# Nanobody mutations against a GYD domain protein

Target, a GYD domain-containing protein from Gammaproteobacteria: MAQFMVTATYTDSAFAGMANNPHNREEAIGKILSALNMSLESLHMTLGGKLFMVISGTAEAGGALMIVAGASGSVTDISVDEVFSAADQMDWMQSAAAVMGAYKPANA

Starting nanobody: QVQLQESGGGLVQAGGSLRLSCAASGRTDDIFLYAWFRQTPGKEREFVAAIILINDATLYADSVKGRLTISRGNAKNTVSLQMNVLKPDDTAVYYCAALELDDAEAYLYWGQGTQVTVSS

Backbone model:
Amino acid sequence: MAQFMVTATYTDSAFAGMANNPHNREEAIGKILSALNMSLESLHMTLGGKLFMVISGTAEAGGALMIVAGASGSVTDISVDEVFSAADQMDWMQSAAAVMGAYKPANA
Amino acid sequence: QVQLQESGGGLVQAGGSLRLSCAASGRTDDIFLYAWFRQTPGKEREFVAAIILINDATLYADSVKGRLTISRGNAKNTVSLQMNVLKPDDTAVYYCAALELDDAEAYLYWGQGTQVTVSS
Repeated sequence: MAQFMVTATYTDSAFAGMANNPHNREEAIGKILSALNMSLESLHMTLGGKLFMVISGTAEAGGALMIVAGASGSVTDISVDEVFSAADQMDWMQSAAAVMGAYKPANA
Repeated sequence: QVQLQESGGGLVQAGGSLRLSCAASGRTDDIFLYAWFRQTPGKEREFVAAIILINDATLYADSVKGRLTISRGNAKNTVSLQMNVLKPDDTAVYYCAALELDDAEAYLYWGQGTQVTVSS
């Protein structure tokens, strides 16, 4: 299972729909994710109407989510990017440090 | 406003096959995908397979890959689940689900379920 950061921008029509029919966005998005065998880790929106969420699933399901989101007409500027934990970053830093330590000029 | 009806469940010996069918009726024009889930008593509903109607892409749970196949049925607004090499662990109530997308809303509809029992 991999983690993905999904970013998108709500359209004006989506905002009008939310104002006219307030509802739980986490619950609504959860139905889509459940149908794709994905889980929601976090969901946030900025004051500017940008959506940010972290989800877990397969790359295939992430691709399907991108198609579903694009077809919905409720968002634009959709991106789905695999993301990595702080523990992953620690592993990368340790690997880089090892390489950089071995990469010493042989100035004699 | 979408009604789903499963059929094709029953009792089968281990190693056998079953074909489940799900027929959708009502307002079906905005259905984006069909899925199959299953549930054993005392456990949460488990994802089995999904098919996305825009491009026929399919998704499977790891526990069923290579044995179960989701496809569009022969009739309009139907989906099938071909179940081969069945194991006792496949014993469950199988539910058809449909995801409708309408004006930024997602609606997930469920069928009544069909029992599949695999005897050892």

The site is mostly helical, with hydrophobic target residues such as Ile32, Leu36 and Val68 near polar His23, Arg25 and Lys31. Numbering is sequential along each chain, not an antibody scheme. All structures and binding changes are computed, with none confirmed by measurement. Each trial mutates the parent sequence, the best nanobody so far.

## Trial 1: Leu33→Arg + Ile52→Leu

Q: Would this variant be preferred over the parent sequence?

A: No, the parent is predicted to bind far better. Leu33 in CDR1 rests on target Ala35 and Leu36, and Ile52 in CDR2 on target Ala64. The variant has no reliable pose, perhaps because charged arginine suits that nonpolar patch poorly.

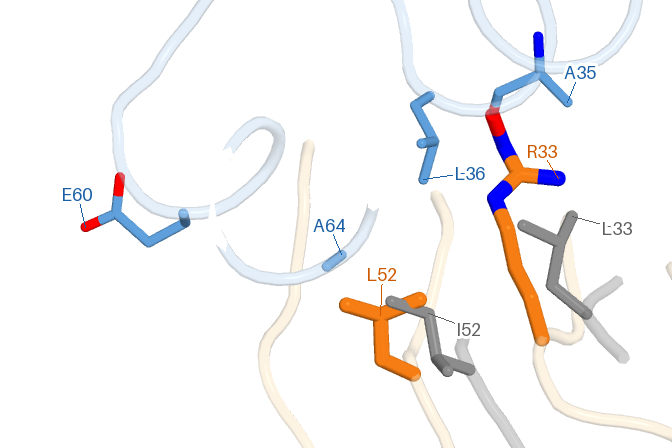
Leu33→Arg + Ile52→Leu by target Ala35, Leu36 and Ala64, with old side chains gray, new ones orange and target residues blue. Only one of the repeated predictions is pictured each time, with dashes for its possible hydrogen bonds; only those that persist from model to model count as bonds in the text.

## Trial 2: Leu101→Ile + Glu105→Leu

Q: Does this pair make the binder less effective?

A: Yes, far less, by prediction. These CDR3 residues originally meet target Ile32 and His23, respectively. The variant's placement is uncertain, and neither mutation can be singled out.

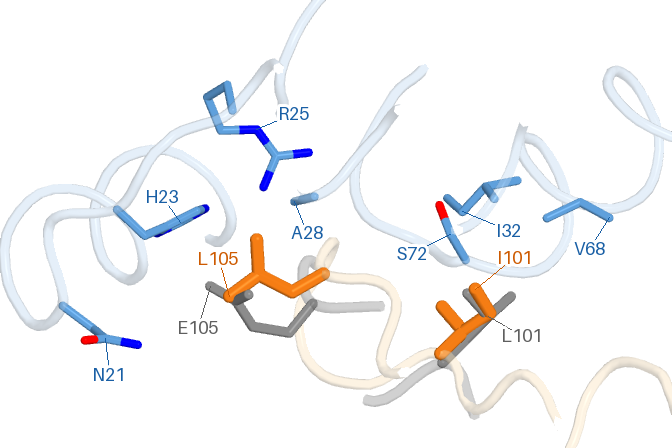
Leu101→Ile + Glu105→Leu overlaid on the parent's pose, by target His23 and Ile32.

## Trial 3: Leu33→Asp + Leu108→Arg

Q: Should I expect binding to stay intact or change?

A: Expect a large change for the worse, with no dependable pose. Charges replace Leu33, on target Ala35 and Leu36, and CDR3's Leu108, which grazes target Lys31 and Ala35. Burying aspartate or placing arginine near lysine could each be costly.

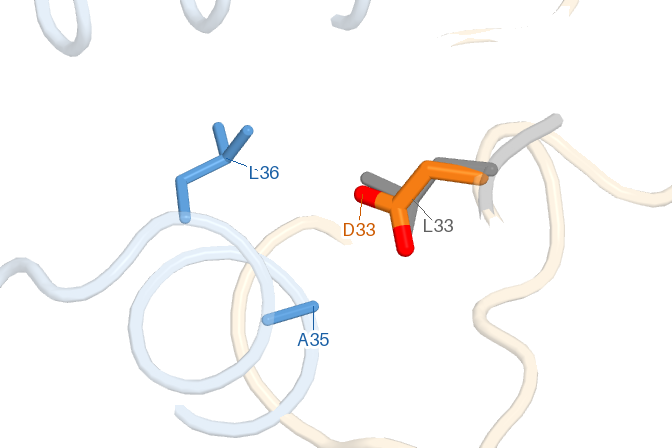
Leu33→Asp overlaid on the parent's pose, by target Ala35 and Leu36.

## Trial 4: Asp103→Leu + Leu108→Phe

Q: Would this variant engage the target better than its parent?

A: No, the prediction strongly favors the parent. Asp103 in CDR3 only brushes target Ser74, and Leu108 target Lys31 and Ala35. Such light contacts do not explain why the variant lacks a convincing pose.

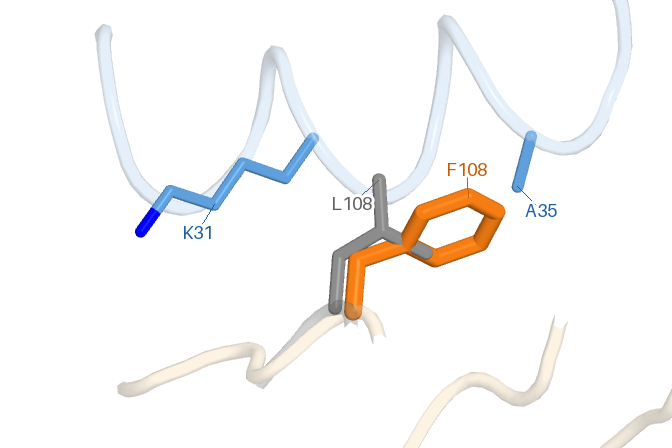
Leu108→Phe beside target Lys31 and Ala35.

## Trial 5: Glu105→Asp + Leu108→Val

Q: Do these mutations weaken binding?

A: Yes, predicted binding is far weaker, and the pose is unresolved. Both side chains shorten, possibly withdrawing position 105 from target His23 and position 108 from target Lys31 and Ala35.

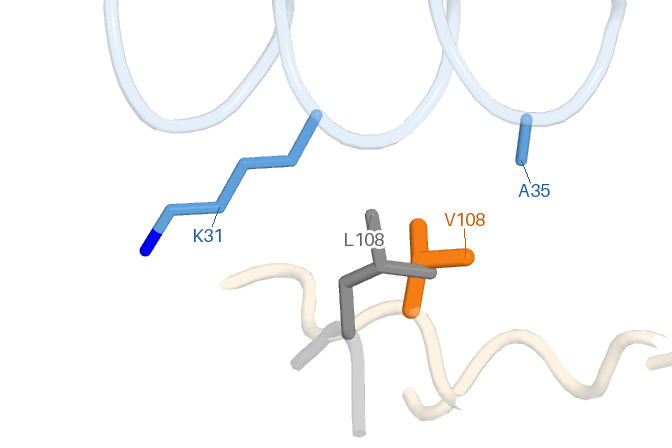
Leu108→Val beside target Lys31 and Ala35.

## Trial 6: Leu59→Phe + Leu99→Ile

Q: Should I expect this pair to preserve binding or alter it?

A: Expect much poorer binding. Leu59 in CDR2 lies against target Leu36, Glu60 and Ala61, and Leu99 in CDR3 against target Ile32 and Ala35. Both replacements are hydrophobic, yet no credible pose emerges, suggesting that shape matters.

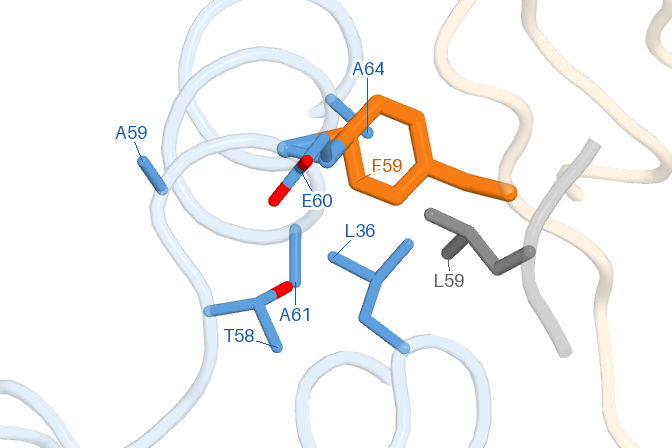
Leu59→Phe beside target Leu36, Glu60 and Ala61.

## Trial 7: Phe32→Glu + Tyr107→Asp

Q: Would this variant be preferred for engaging the target?

A: Yes, it is predicted to bind far better, and both mutations carry forward. In CDR1, Phe32 covers target Ile67, Val68 and Ala71, whereas Glu32 holds no steady contact. In CDR3, Asp107 replaces an unengaged tyrosine and forms a salt bridge with target Lys31. Binder Ile52, Ala104 and Ala106 gain packing on target Val68, Ala14 and Ala28, respectively. The charge pairing plausibly helps, though it is not tested alone.

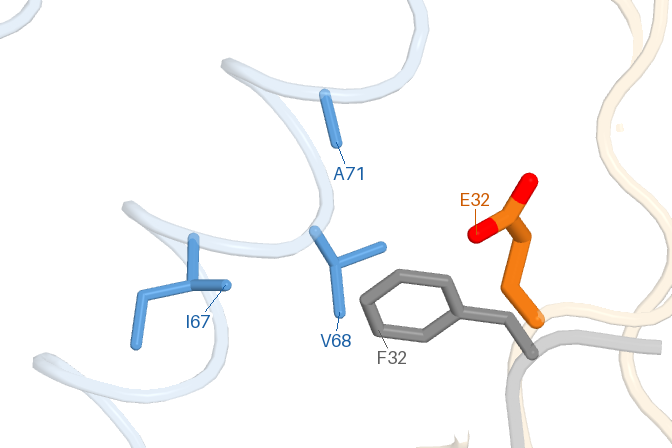
Phe32→Glu beside target Ile67, Val68 and Ala71.

## Trial 8: Ile54→Thr + Leu101→Lys

Q: Is the binder less effective with these mutations?

A: Yes, far less in the model. Ile54 in CDR2 contacts target Ile67 and Ala71, while Leu101 meets target Ile32. Polar replacements probably suit these hydrophobic partners badly, and the pose becomes uncertain.

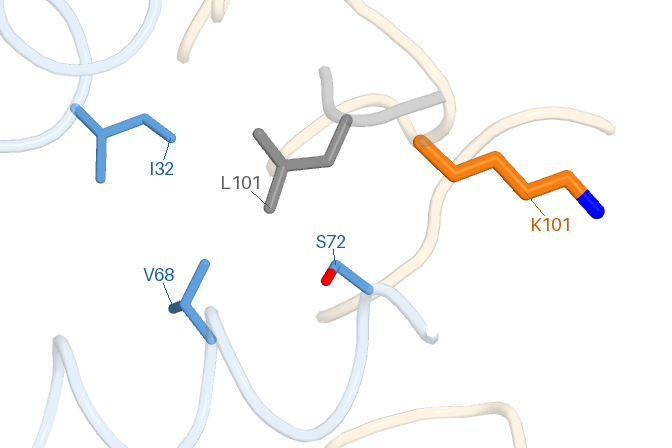
Leu101→Lys beside target Ile32, Val68 and Ser72.

## Trial 9: Leu101→Ile

Q: Should I expect binding to stay the same or shift?

A: Expect a large shift for the worse. Leu101 sits against target Ile32, and isoleucine, which branches closer to the backbone, yields no trustworthy pose in this parent. The contacts do not reveal why.

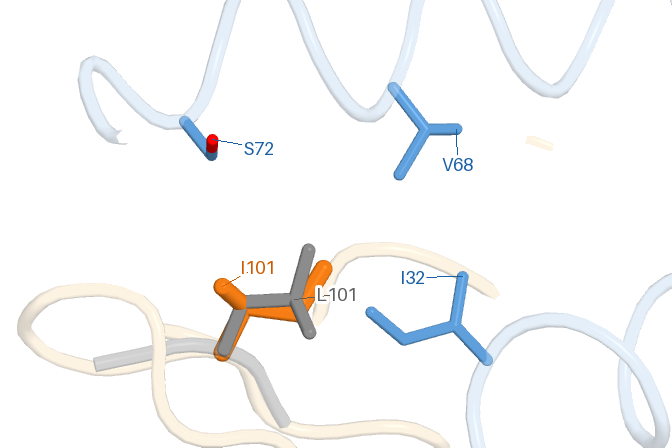
Leu101→Ile overlaid on the parent's pose, by target Ile32, Val68 and Ser72.

## Trial 10: Ile54→Val + Glu105→Phe

Q: Would this variant be chosen over its parent?

A: Yes, it is predicted to bind better and becomes the parent sequence. Smaller Val54 only skims target Ile67 and Ala71. Position 105 trades a hydrogen bond and packing with target Asn21 for packing on target His23, whose ring may suit an aromatic neighbor. Binder Ala104 gains contact with target Met18, while binder Ala106 loses a backbone hydrogen bond to target Lys31.

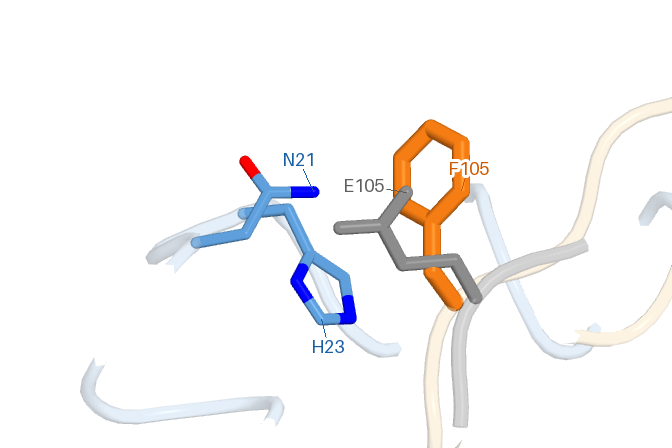
Glu105→Phe beside target Asn21 and His23.

## Trial 11: Leu101→Ile

Q: Does this mutation make the current parent less effective?

A: No, it is predicted to be more effective, and Ile101 is kept. Like leucine here, it touches target Ile32 and Ser72. Binder Glu32 gains target Ser72, binder Asp103 swaps a backbone hydrogen bond to target Ser74 for packing on target Ser13, and binder Ala104 leaves target Met18. The parent differs from trial 9's only by Val54 and Phe105, so the reversal suggests that context decides which shape fits.

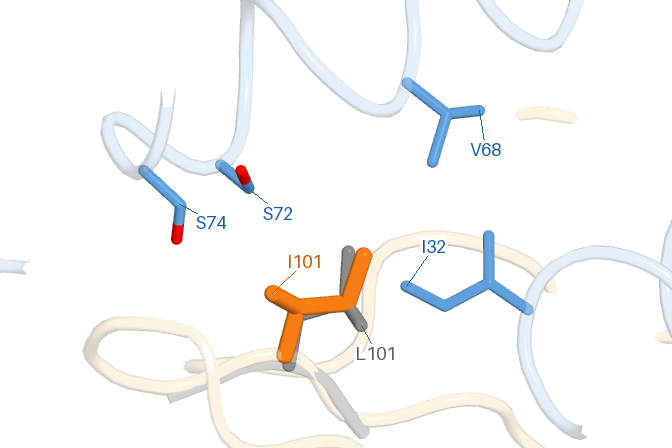
Leu101→Ile beside target Ile32, Val68 and Ser72.

## Trial 12: Leu33→Asn + Phe105→Tyr

Q: Should I expect this pair to leave binding intact?

A: No, expect it to worsen greatly, without a reliable pose. Polar groups arrive where Leu33 meets target Ala35 and Leu36 and Phe105 meets target His23. Every polar or charged replacement of Leu33 fares badly, though always alongside another mutation.

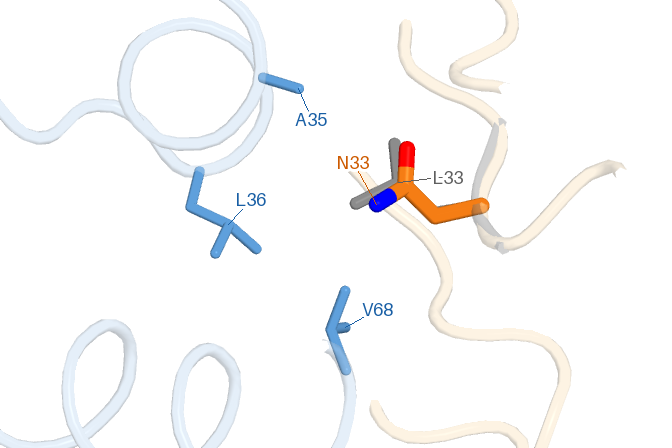
Leu33→Asn overlaid on the parent's pose, by target Ala35 and Leu36.

## Trial 13: Tyr34→Phe + Ile52→Val

Q: Would this variant be favored over the parent sequence?

A: No; their predicted binding is about equal, so the parent stays. Position 34 in CDR1 has no lasting target contact either way. Shorter Val52 loses target Ala64 but keeps target Val68, which apparently suffices.

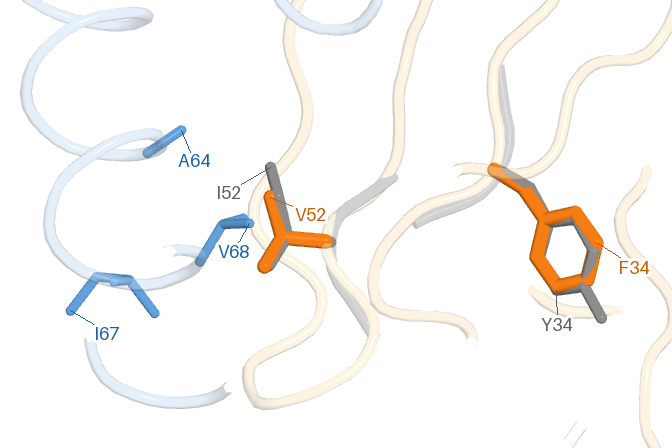
Tyr34→Phe + Ile52→Val, with target Ala64, Ile67 and Val68.

## Trial 14: Glu32→Tyr + Asp103→Val

Q: Does this pair reduce the binder's effectiveness?

A: No; it is computed to be about equally effective and is not adopted. Tyr32 adds target Ala71 to its contacts with Val68 and Ser72, and Val103 adds target Ala14 to Ser13. Binder Val54 shifts from target Ala71 to Ile67. Extra packing brings no evident benefit.

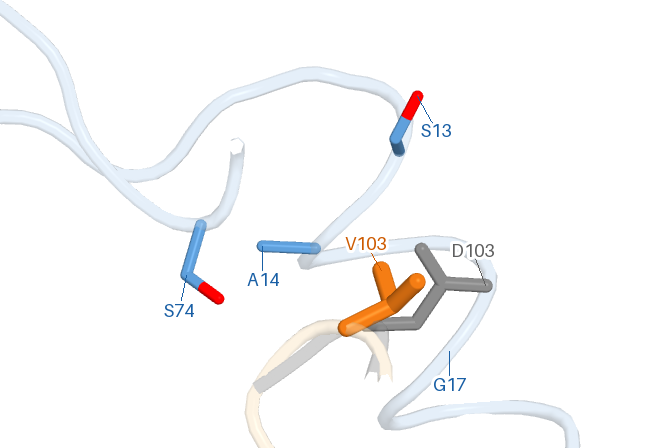
Asp103→Val beside target Ser13 and Ala14.

## Trial 15: Asn55→Ile + Leu59→Gly

Q: Should I expect binding to hold or change?

A: Expect a large change for the worse. In CDR2, Ile55 packs against target Ile67, which asparagine only grazes, but Gly59 abandons target Leu36, Glu60 and Ala61. Losing leucine's side chain probably outweighs the gain.

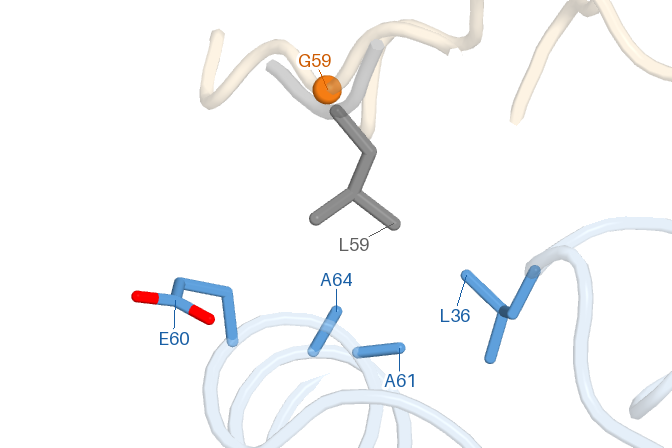
Leu59→Gly beside target Leu36, Glu60 and Ala61.

## Trial 16: Ala35→Asp + Asp103→Glu

Q: Would this variant be preferred over its parent?

A: No; neither is predicted to bind appreciably better, and the parent remains. Binder Asp35 in CDR1 firms up a faint contact with target Ala35. Longer Glu103 meets target Gly17 instead of Ser13, and binder Leu108 loses target Lys31. These changes may be minor or may offset each other.

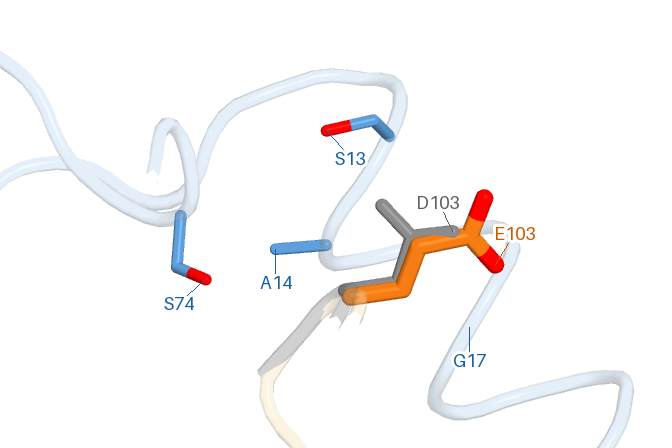
Asp103→Glu beside target Ser13 and Gly17.

## Trial 17: Asp103→Phe + Leu108→Val

Q: Do these mutations impair binding?

A: Yes, severely, by prediction, leaving the pose undetermined. Asp103 touches target Ser13, and Leu108 target Lys31. Every variant replacing Leu108 fares badly, hinting that it matters, although phenylalanine could also be too bulky at 103.

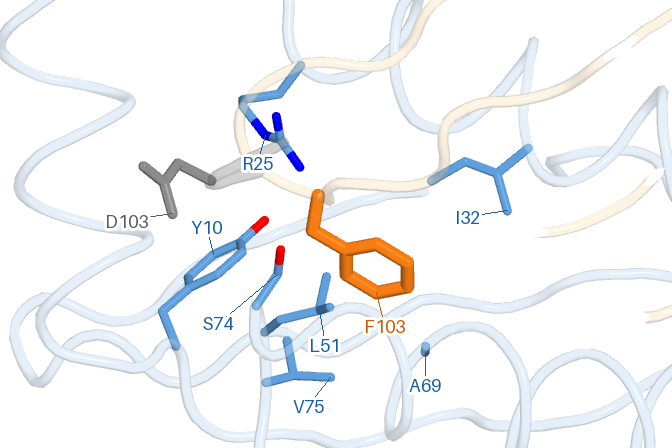
Asp103→Phe overlaid on the parent's pose, with target Arg25, Ser74 and Val75.

## Trial 18: Glu32→Pro + Leu99→Val

Q: Should I expect binding to be maintained or changed?

A: Expect it to change for the worse. Pro32 keeps target Val68 but loses Ser72, and Val99 keeps target Ile32 but loses Ala35. Binder Ile101 also leaves target Ser72, while binder Phe37 gains target Ala35. Valine's shorter reach or proline's rigidity may be responsible.

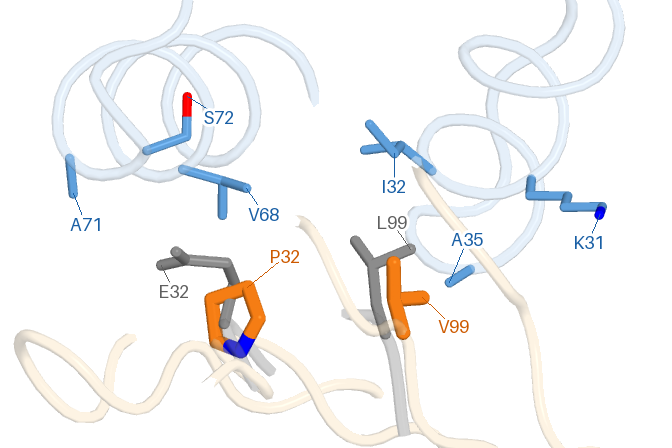
Glu32→Pro + Leu99→Val beside target Ile32, Ala35, Val68 and Ser72.

## What this target wants from a binder

The best design overall comes from trial 11: QVQLQESGGGLVQAGGSLRLSCAASGRTDDIELYAWFRQTPGKEREFVAAIILVNDATLYADSVKGRLTISRGNAKNTVSLQMNVLKPDDTAVYYCAALEIDDAFADLYWGQGTQVTVSS

It carries Phe32→Glu + Ile54→Val + Leu101→Ile + Glu105→Phe + Tyr107→Asp. Its modelled interface is confident, and it is predicted to bind far better than the start.

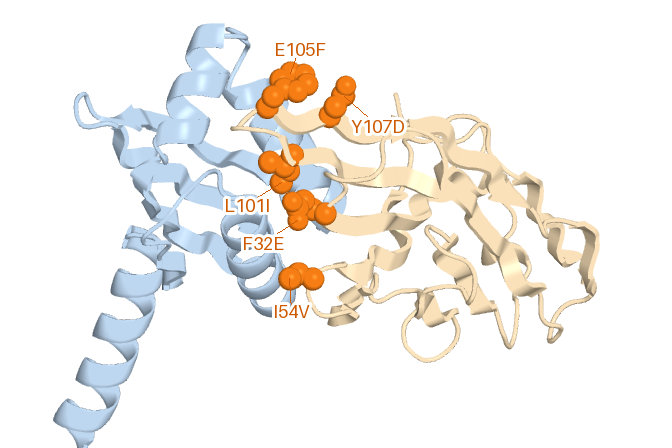
The final complex, with the target pale blue, the binder pale orange and side chains differing from the start as orange spheres.

The predictions favor an aliphatic core: binder Leu33, Leu59, Leu99 and Ile101 against target Ile32, Ala35, Leu36 and Ala61, with isoleucine or valine at binder positions 52 and 54 near target Val68 and Ala71. Around it they favor aromatic Phe105 on target His23, and acidic Asp107 with Leu108 at target Lys31. Binder Ala104 contributes backbone hydrogen bonds to target Arg25 and Ser74, and framework Phe47 rests on target Asn37. Binder positions 32 and 103 accept some variety.

The predictions disfavor polar side chains in the core and replacing Leu59, Leu99 or Leu108, though this evidence comes from paired mutations. Even leucine and isoleucine are not interchangeable: at position 101, the predicted preference depends on the rest of the binder.